# Designing a minibinder for a Pseudoduganella DUF2971 protein

The target is a DUF2971 domain-containing protein from Pseudoduganella. Its binding site spans helices, loops and a short stretch of strand, mixing hydrophobic and charged side chains.

Target sequence: MDPAYLYKYRPFTSECDIEFTRQIVCDNTIYFAPPCTFNDPFDSRPAFSFDAPFDEMKAYYRRMCSKQMPELTERACEEELEKILADPATDLRTPQGQQKIQQLHSRILAEEVGVLCLSSERDHILMWSHYADCHKGVCLRFDPRAAFLRDARPIGYESRRELVNPFRDGDEDMAAKTFLMKSRHWLYEGEWRAIRYEGPGPVAFEPEALTGIVLGANAS

The binder has 67 residues and meets this site with two helices and their connecting loop.

Starting sequence: MKKDKEDEEERLDEILEPFLKRVIRVFFDFFGSGDDDGSSISSLIFFLIFFLTFFYFMFQFFFKKKR

Predicted structure:
């Protein structure tokens, strides 16, 4: 069930915070940030598992070649697979291989993906405390049908960290484990996320998308 | 219905392909510094396929949400 509104809590005390809020209100422009350290240290930083039978690893590779490099013949794909599996440096079961994957994955997310986090909750005391300078800030109300929020998705909340297994997980599970999972400690946020695949950056929105502004009890 | 499909295909062309090209560039910047870290061409291809596939499905999940 979609919420009637989505809310962005903002601090409003530093010159930078005030300027970001001015851009939203006056310029109808909102910033999608890198998925850096959120309030959950494992958010958008998946732990990978490559625990799978060798035949499943080979099947994964063949499927991916046919999708991403359709110009390769089946024989060419098998020749490359044999080279990969013969090279200990590319064995994903080694700590070195896994470390490289984790580092590069984190770098791509940090540099090439922008995220906007919103809440379905208007007046939650912890949201005001954590994200709006202890009630000194503002809460901006948006119409969730706005174009820039069209693909916004709700967060799932779990008690334990889920491992991403590219050989066994379906596409939806991999995406959810990466971007749509947080610790149950943050369940009160009612968080929704919109993704910008042009990278971090400002996004213009229709003025009508901003439907209201709520000032914190301690705002000046 | 047909209008919604055409809009999705336009978003796919306008957003996904440039995004995957940037993934490729970050990938080669990460591995192609000129320093030899022991990576072979075969290992680079495998890692590239892995990351392209991962980010392709991540994009498809968010782009193809039905509502």
């Amino acid at each position: 069930m979609d919420p009637a509104y989505l809310y962005k809590y903002r601090p409003f005390t530093s010159e930078c915070d005030i300027e970001f809020t001015r851009q939203i209100v006056c310029d109808n422009t909102i910033y999608f940030a890198p998925p850096c350290t959120f309030n959950d240290p494992f958010d958008s930083r998946p732990a990978f598992s490559f625990d799978a039978p060798f035949d499943e690893m080979k099947a994964y590779y063949r499927r991916m070649c046919s999708k991403q490099m359709p110009e390769l013949t089946e024989r060419a794909c098998e020749e490359e697979l044999e080279k990969i599996l013969a090279d200990p440096a590319t064995d994903l079961r080694t700590p070195q291989g896994q470390q490289k994957i984790q580092q590069l994955h984190s770098r791509i997310l940090a540099e090439e993906v922008g995220v906007l986090c919103l809440s379905s909750e208007r007046d939650h005391i912890l949201m005001w405390s954590h994200y709006a300078d202890c009630h000194k800030g503002v809460c901006l109300r948006f119409d969730p049908r706005a174009a820039f929020l069209r693909d916004a998705r709700p967060i799932g909340y779990e008690s334990r960290r889920e491992l991403v297994n590219p050989f066994r997980d379906g596409d939806e599970d991999m995406a959810a484990k990466t971007f749509l999972m947080k610790s149950r400690h943050w369940l009160y946020e009612g968080e929704w996320r919109a993704i910008r695949y042009e990278g971090p950056g400002p996004v213009a929105f229709e003025p009508e998308a901003l439907t209201g502004i709520v000032l914190g009890a301690n705002a000046s | 219905m047909k209008k919604d499909k055409e809009d999705e295909e336009e978003r796919l062309d306008e957003i996904l392909e440039p995004f995957l090209k940037r993934v490729i560039r970050v990938f080669f910047d990460f591995f192609g510094s000129g320093d030899d870290d022991g990576s072979s061409i075969s290992s680079l291809i495998f890692f590239l396929i892995f990351f392209l596939t991962f980010f392709y499905f991540m994009f498809q999940f968010f782009f193809k949400k039905k509502r």

All structures and binding outcomes here are computational estimates, and none has been measured. Each candidate mutates the running best, initially the starting binder, and its mutations carry forward only if it comes out ahead.

## Candidate 1

Problem: What does R22T/S40Y/F50V do, changing helix 1, the loop and helix 2 together?

Solution: It is predicted to bind far more weakly. Binder R22 had formed a salt bridge with target E112, while binder F50 nestled among target residues including Y60, I101 and P166. The variant cannot be placed reliably, but losing that charge and bulk is a plausible cause.

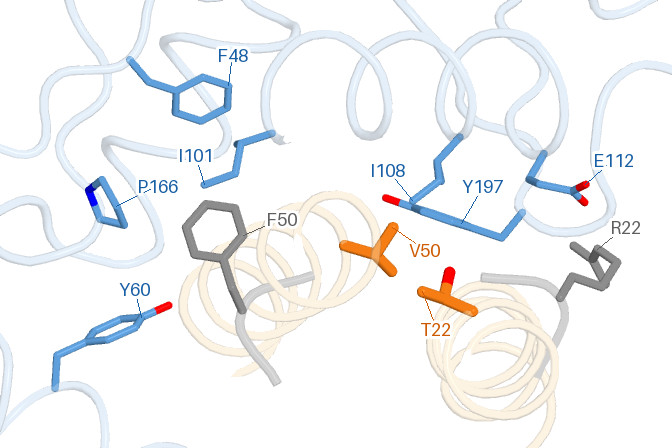
R22T/F50V laid onto the earlier pose near target Y60, I101 and E112, with old side chains gray, new ones orange and target residues blue. The close-ups each come from a single predicted structure, whose polar contacts are dashed; only those that persist from model to model count as bonds in the text.

## Candidate 2

Problem: How does helix 2 respond to F51W/F54Q?

Solution: Predicted binding diminishes, and no dependable pose emerges. Binder F51 had touched target I101, L104, H105 and I108, and binder F54 had met target F48, H105 and M174. Either a bulkier ring or a polar amide may suit this largely hydrophobic surface poorly.

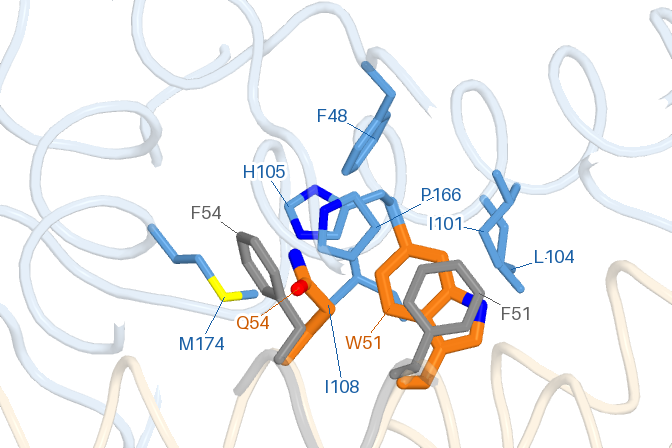
F51W/F54Q beside target F48, I101, H105 and M174.

## Candidate 3

Problem: What if that tryptophan comes with isoleucines, as V23I/F51W/F57I?

Solution: This comes out behind in the prediction. Binder I23 keeps valine's contact with target I108, binder W51 trades target I108 for F48, and binder I57 trades target M64 for M174. Tryptophan is a suspect shared with candidate 2, though neither candidate isolates it.

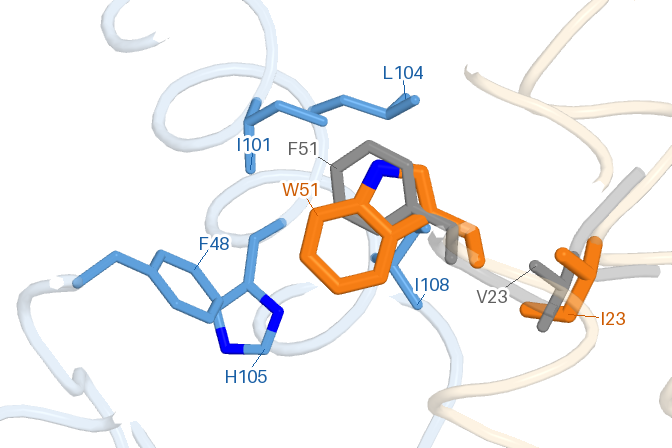
V23I/F51W with target F48, L104, H105 and I108.

## Candidate 4

Problem: Where does R22H/F30L/F63E, spread across both helices, leave the complex?

Solution: It is predicted to destabilize the complex, leaving the new contacts uncertain. Binder F30 had rested against target Q103 and L104, while binder F63 had no lasting partner. Histidine, short and mostly neutral, probably cannot replace arginine's salt bridge to target E112.

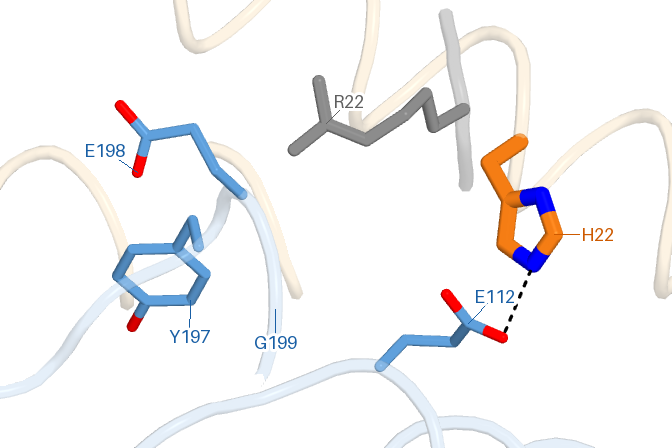
R22H near target E112, Y197 and E198.

## Candidate 5

Problem: What follows from replacing three helical phenylalanines through F19L/F55I/F62H?

Solution: The candidate falls far behind in the prediction, with no trustworthy placement. Binder F19 and F62 had both touched target Y197, and binder F55 had covered target H105, I108 and L109. Shrinking several hydrophobic surfaces at once may be the cost.

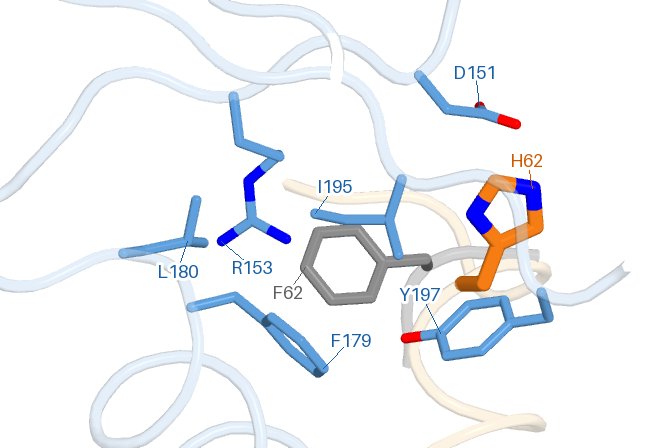
F62H among target R153, F179, I195 and Y197.

## Candidate 6

Problem: What does F54L alone do in helix 2?

Solution: Predicted binding is essentially unchanged. Leucine keeps the contact with target M174 but gives up target F48 and H105, suggesting that a smaller hydrophobic side chain suffices here.

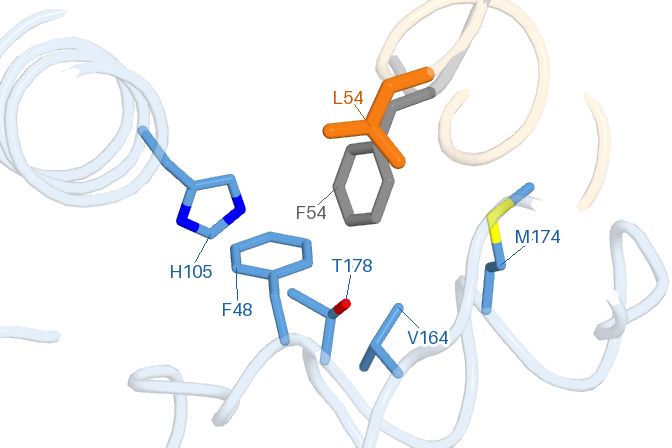
F54L beside target F48, H105 and M174.

## Candidate 7

Problem: How does D29N/F46L fare, removing a charge from helix 1 and a ring from helix 2?

Solution: The pair is predicted to diminish binding. Neutral N29 on the binder loses the salt bridge to target R107. Binder L46 still reaches target I84, but no longer Y61 or L92. Either loss could be responsible.

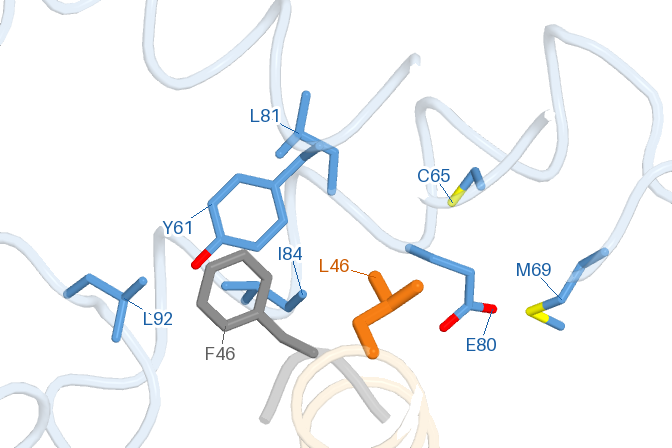
F46L with target Y61, I84 and L92.

## Candidate 8

Problem: Does moving a side-chain branch with I45L, early in helix 2, matter?

Solution: The prediction stays about level. Isoleucine only grazed target M69, and leucine finds no consistent partner, so this position seems peripheral.

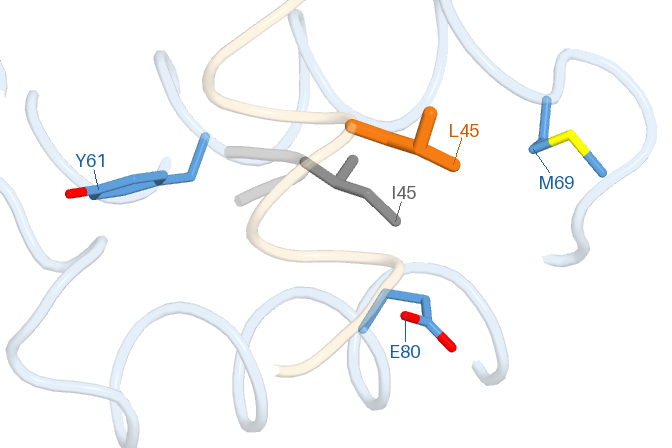
I45L near target Y61, M69 and E80.

## Candidate 9

Problem: What happens when R22Y puts an aromatic ring in helix 1?

Solution: Predicted binding weakens sharply, and the binder's position becomes uncertain. Arginine had paired with target E112, lain against E198 and hydrogen-bonded to the Y197 backbone. This lone mutation suggests that the acidic patch favors a long, positive side chain, consistent with the threonine and histidine variants.

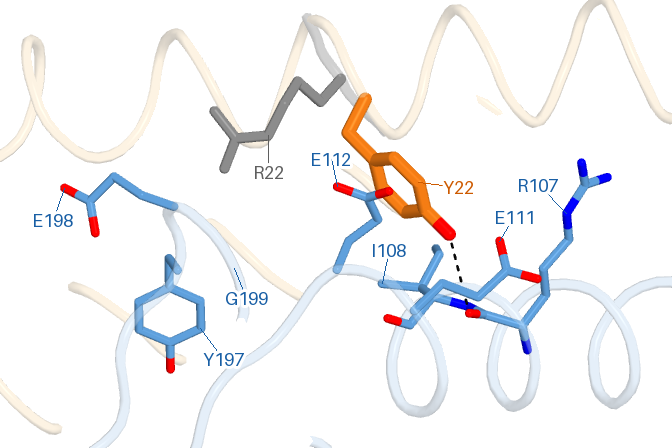
R22Y beside target E112, Y197 and E198.

## Candidate 10

Problem: How do the helices take F30W/L52P/F61M?

Solution: The complex is predicted to be greatly destabilized, with no reliable geometry. Binder L52 had no regular target contact, but proline there may disrupt helix 2. Removing binder F61's ring from target R153, A175 and L180, or enlarging binder F30, could also contribute.

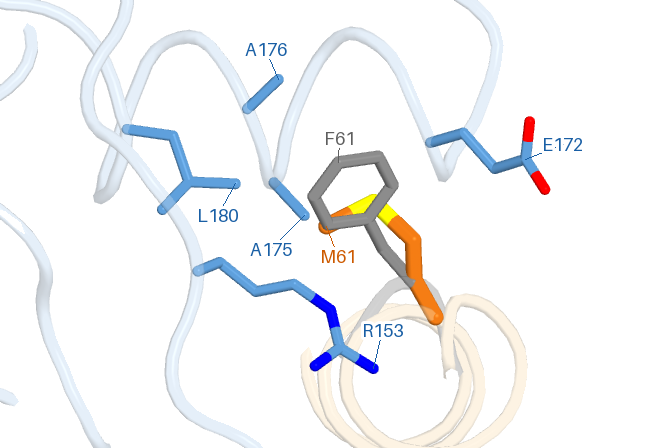
F61M among target R153, A175 and L180.

## Candidate 11

Problem: What does F51M do in the middle of helix 2?

Solution: It is predicted to bind more tightly and becomes the running best. Methionine keeps target I101, L104 and H105 within reach but loses I108 in this model, so the contacts alone do not explain the gain. A flexible chain may fit more comfortably than phenylalanine or tryptophan.

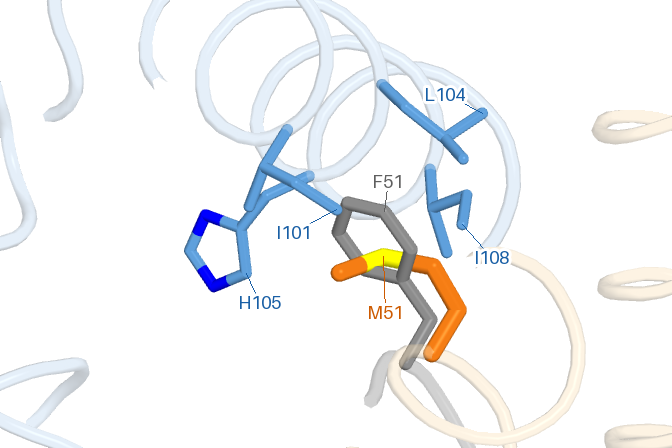
F51M against target I101, L104, H105 and I108.

## Candidate 12

Problem: With M51 in the binder, what comes of making both helices more polar through F27T/T53N?

Solution: The pair comes out ahead in the prediction and carries forward. Binder T27 still touches target L104, and binder N53 retains target M64 while losing threonine's hydrogen bond to target Q68. Binder I45 now meets target M69, but no contact clearly accounts for the improvement.

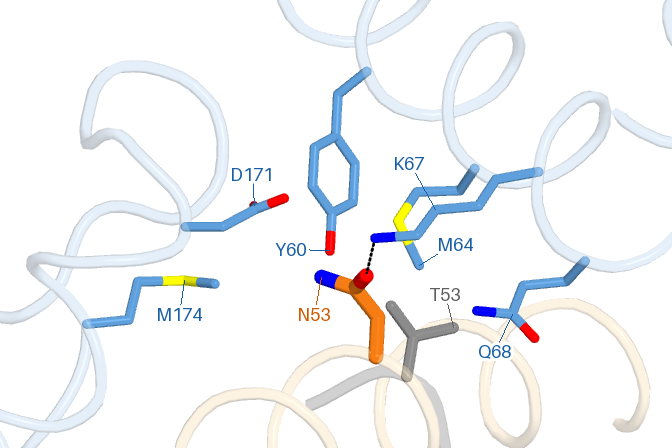
T53N near target M64, K67 and Q68.

## Candidate 13

Problem: What is the effect of F19W/F47D, one mutation in each helix?

Solution: Binding is predicted to be much weaker, and no convincing pose results. Binder F47 had leaned on target T90, K100 and I101, where burying an aspartate could be costly despite the nearby lysine. Tryptophan may also crowd binder F19's place beside target E112, V113 and Y197.

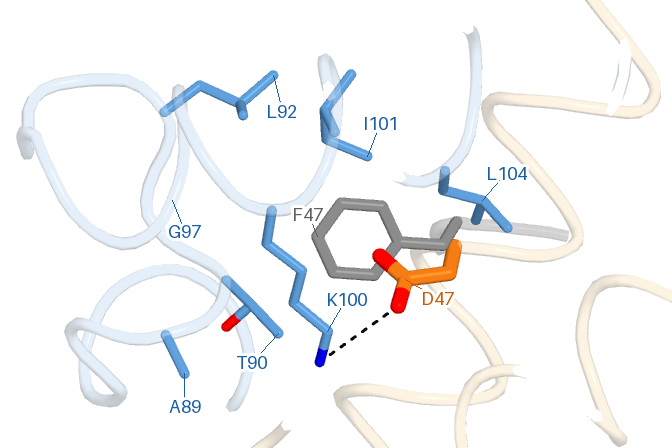
F47D with target T90, K100 and I101.

## Candidate 14

Problem: How does F30D/F31H/F46Y, adding polar groups to both helices, compare with the running best?

Solution: It comes out behind in the prediction. Binder D30 gains salt bridges to target K100 and R107 but loses Q103, and binder H31 lets go of target K100. Binder Y46 preserves the old ring's contacts. The new charge pairs may not repay the lost aromatic packing, or tyrosine's hydroxyl may be awkward to bury.

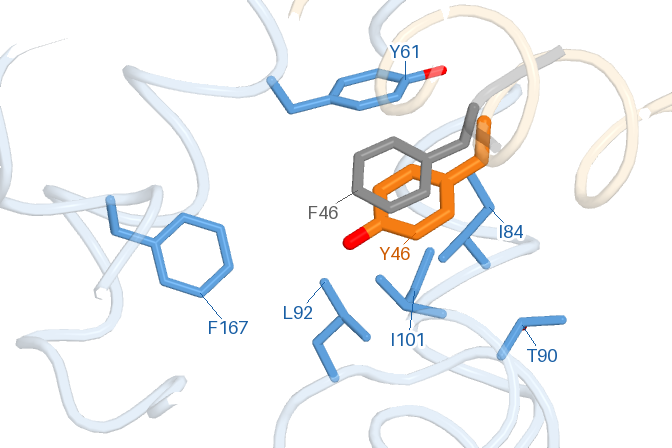
F46Y among target Y61, I84 and L92.

## Candidate 15

Problem: What does exchanging positive residues with R22K do in helix 1?

Solution: Predicted binding holds about steady, so arginine stays. Lysine touches target E112 without the salt bridge, and its backbone hydrogen bond goes to target E198 instead of Y197. Binder R25 now pairs with target E112, perhaps compensating. Keeping a positive charge here appears to be tolerated.

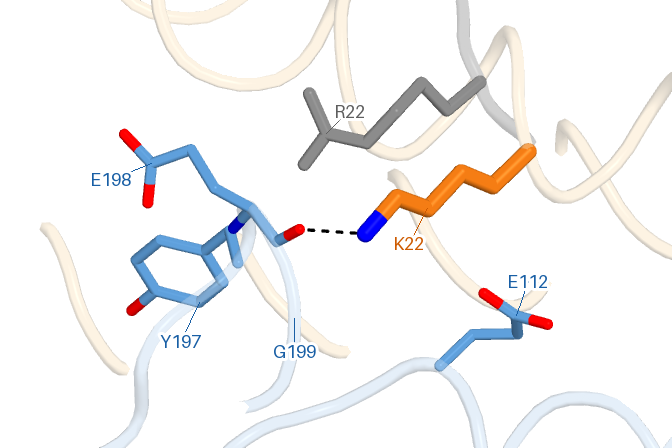
R22K near target E112, Y197 and E198.

## Candidate 16

Problem: What results from V26K/S33E/F62Q, with new charges in helix 1 and an amide late in helix 2?

Solution: Together they are predicted to boost binding, and all are kept. Binder K26 preserves valine's contact with target I108 and adds salt bridges to target E111 and E112. Binder E33 pairs with target R107, where serine had no partner. Binder Q62 gives up target R153, F179 and L180 but hydrogen-bonds to the target's D151 backbone. Better polar matching may explain the gain, though no mutation is isolated.

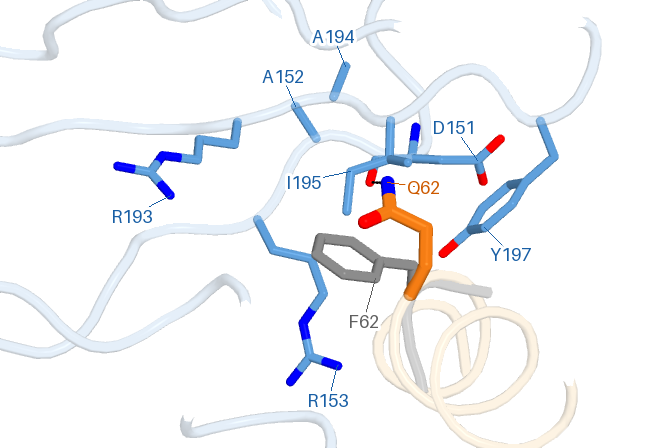
F62Q beside target D151, R153, I195 and Y197.

## What this target wants

The best design overall is candidate 16, carrying V26K/F27T/S33E/F51M/T53N/F62Q. It is predicted to bind far more tightly than the start, with a confidently modelled interface.

Final sequence: MKKDKEDEEERLDEILEPFLKRVIRKTFDFFGEGDDDGSSISSLIFFLIFMLNFFYFMFQFQFKKKR

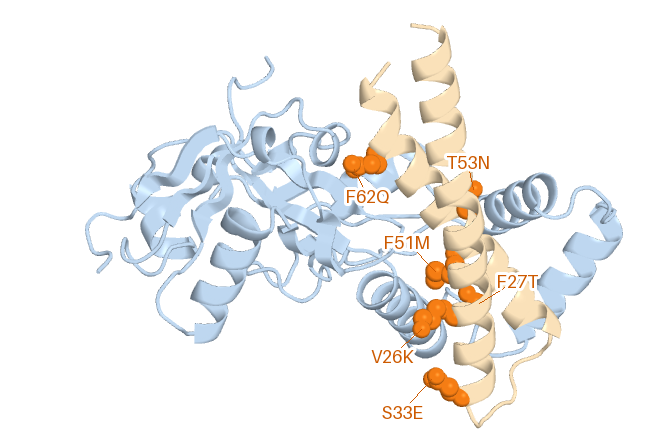
The final complex, with the target pale blue, the binder pale orange and side chains changed from the start as orange spheres.

The predictions favor a hydrophobic face on binder helix 2, built from F46, F47, F50, F55 and F61, with flexible methionine at 51 and phenylalanine or leucine at 54. Binder F19 and F30 extend that packing along helix 1. Evidence for most of these rings comes from combined mutations, and binder positions 27, 53 and 62 accept polar residues in the combinations tried.

Around this core, the predictions favor complementary charges: arginine or lysine at binder position 22 near target E112, and probably binder K26 facing target E111 and E112, with binder E33 facing target R107. They argue against an uncharged residue at binder position 22 and, less directly, against tryptophan at 51, aspartate at 47, proline within helix 2 and trimming several core rings at once.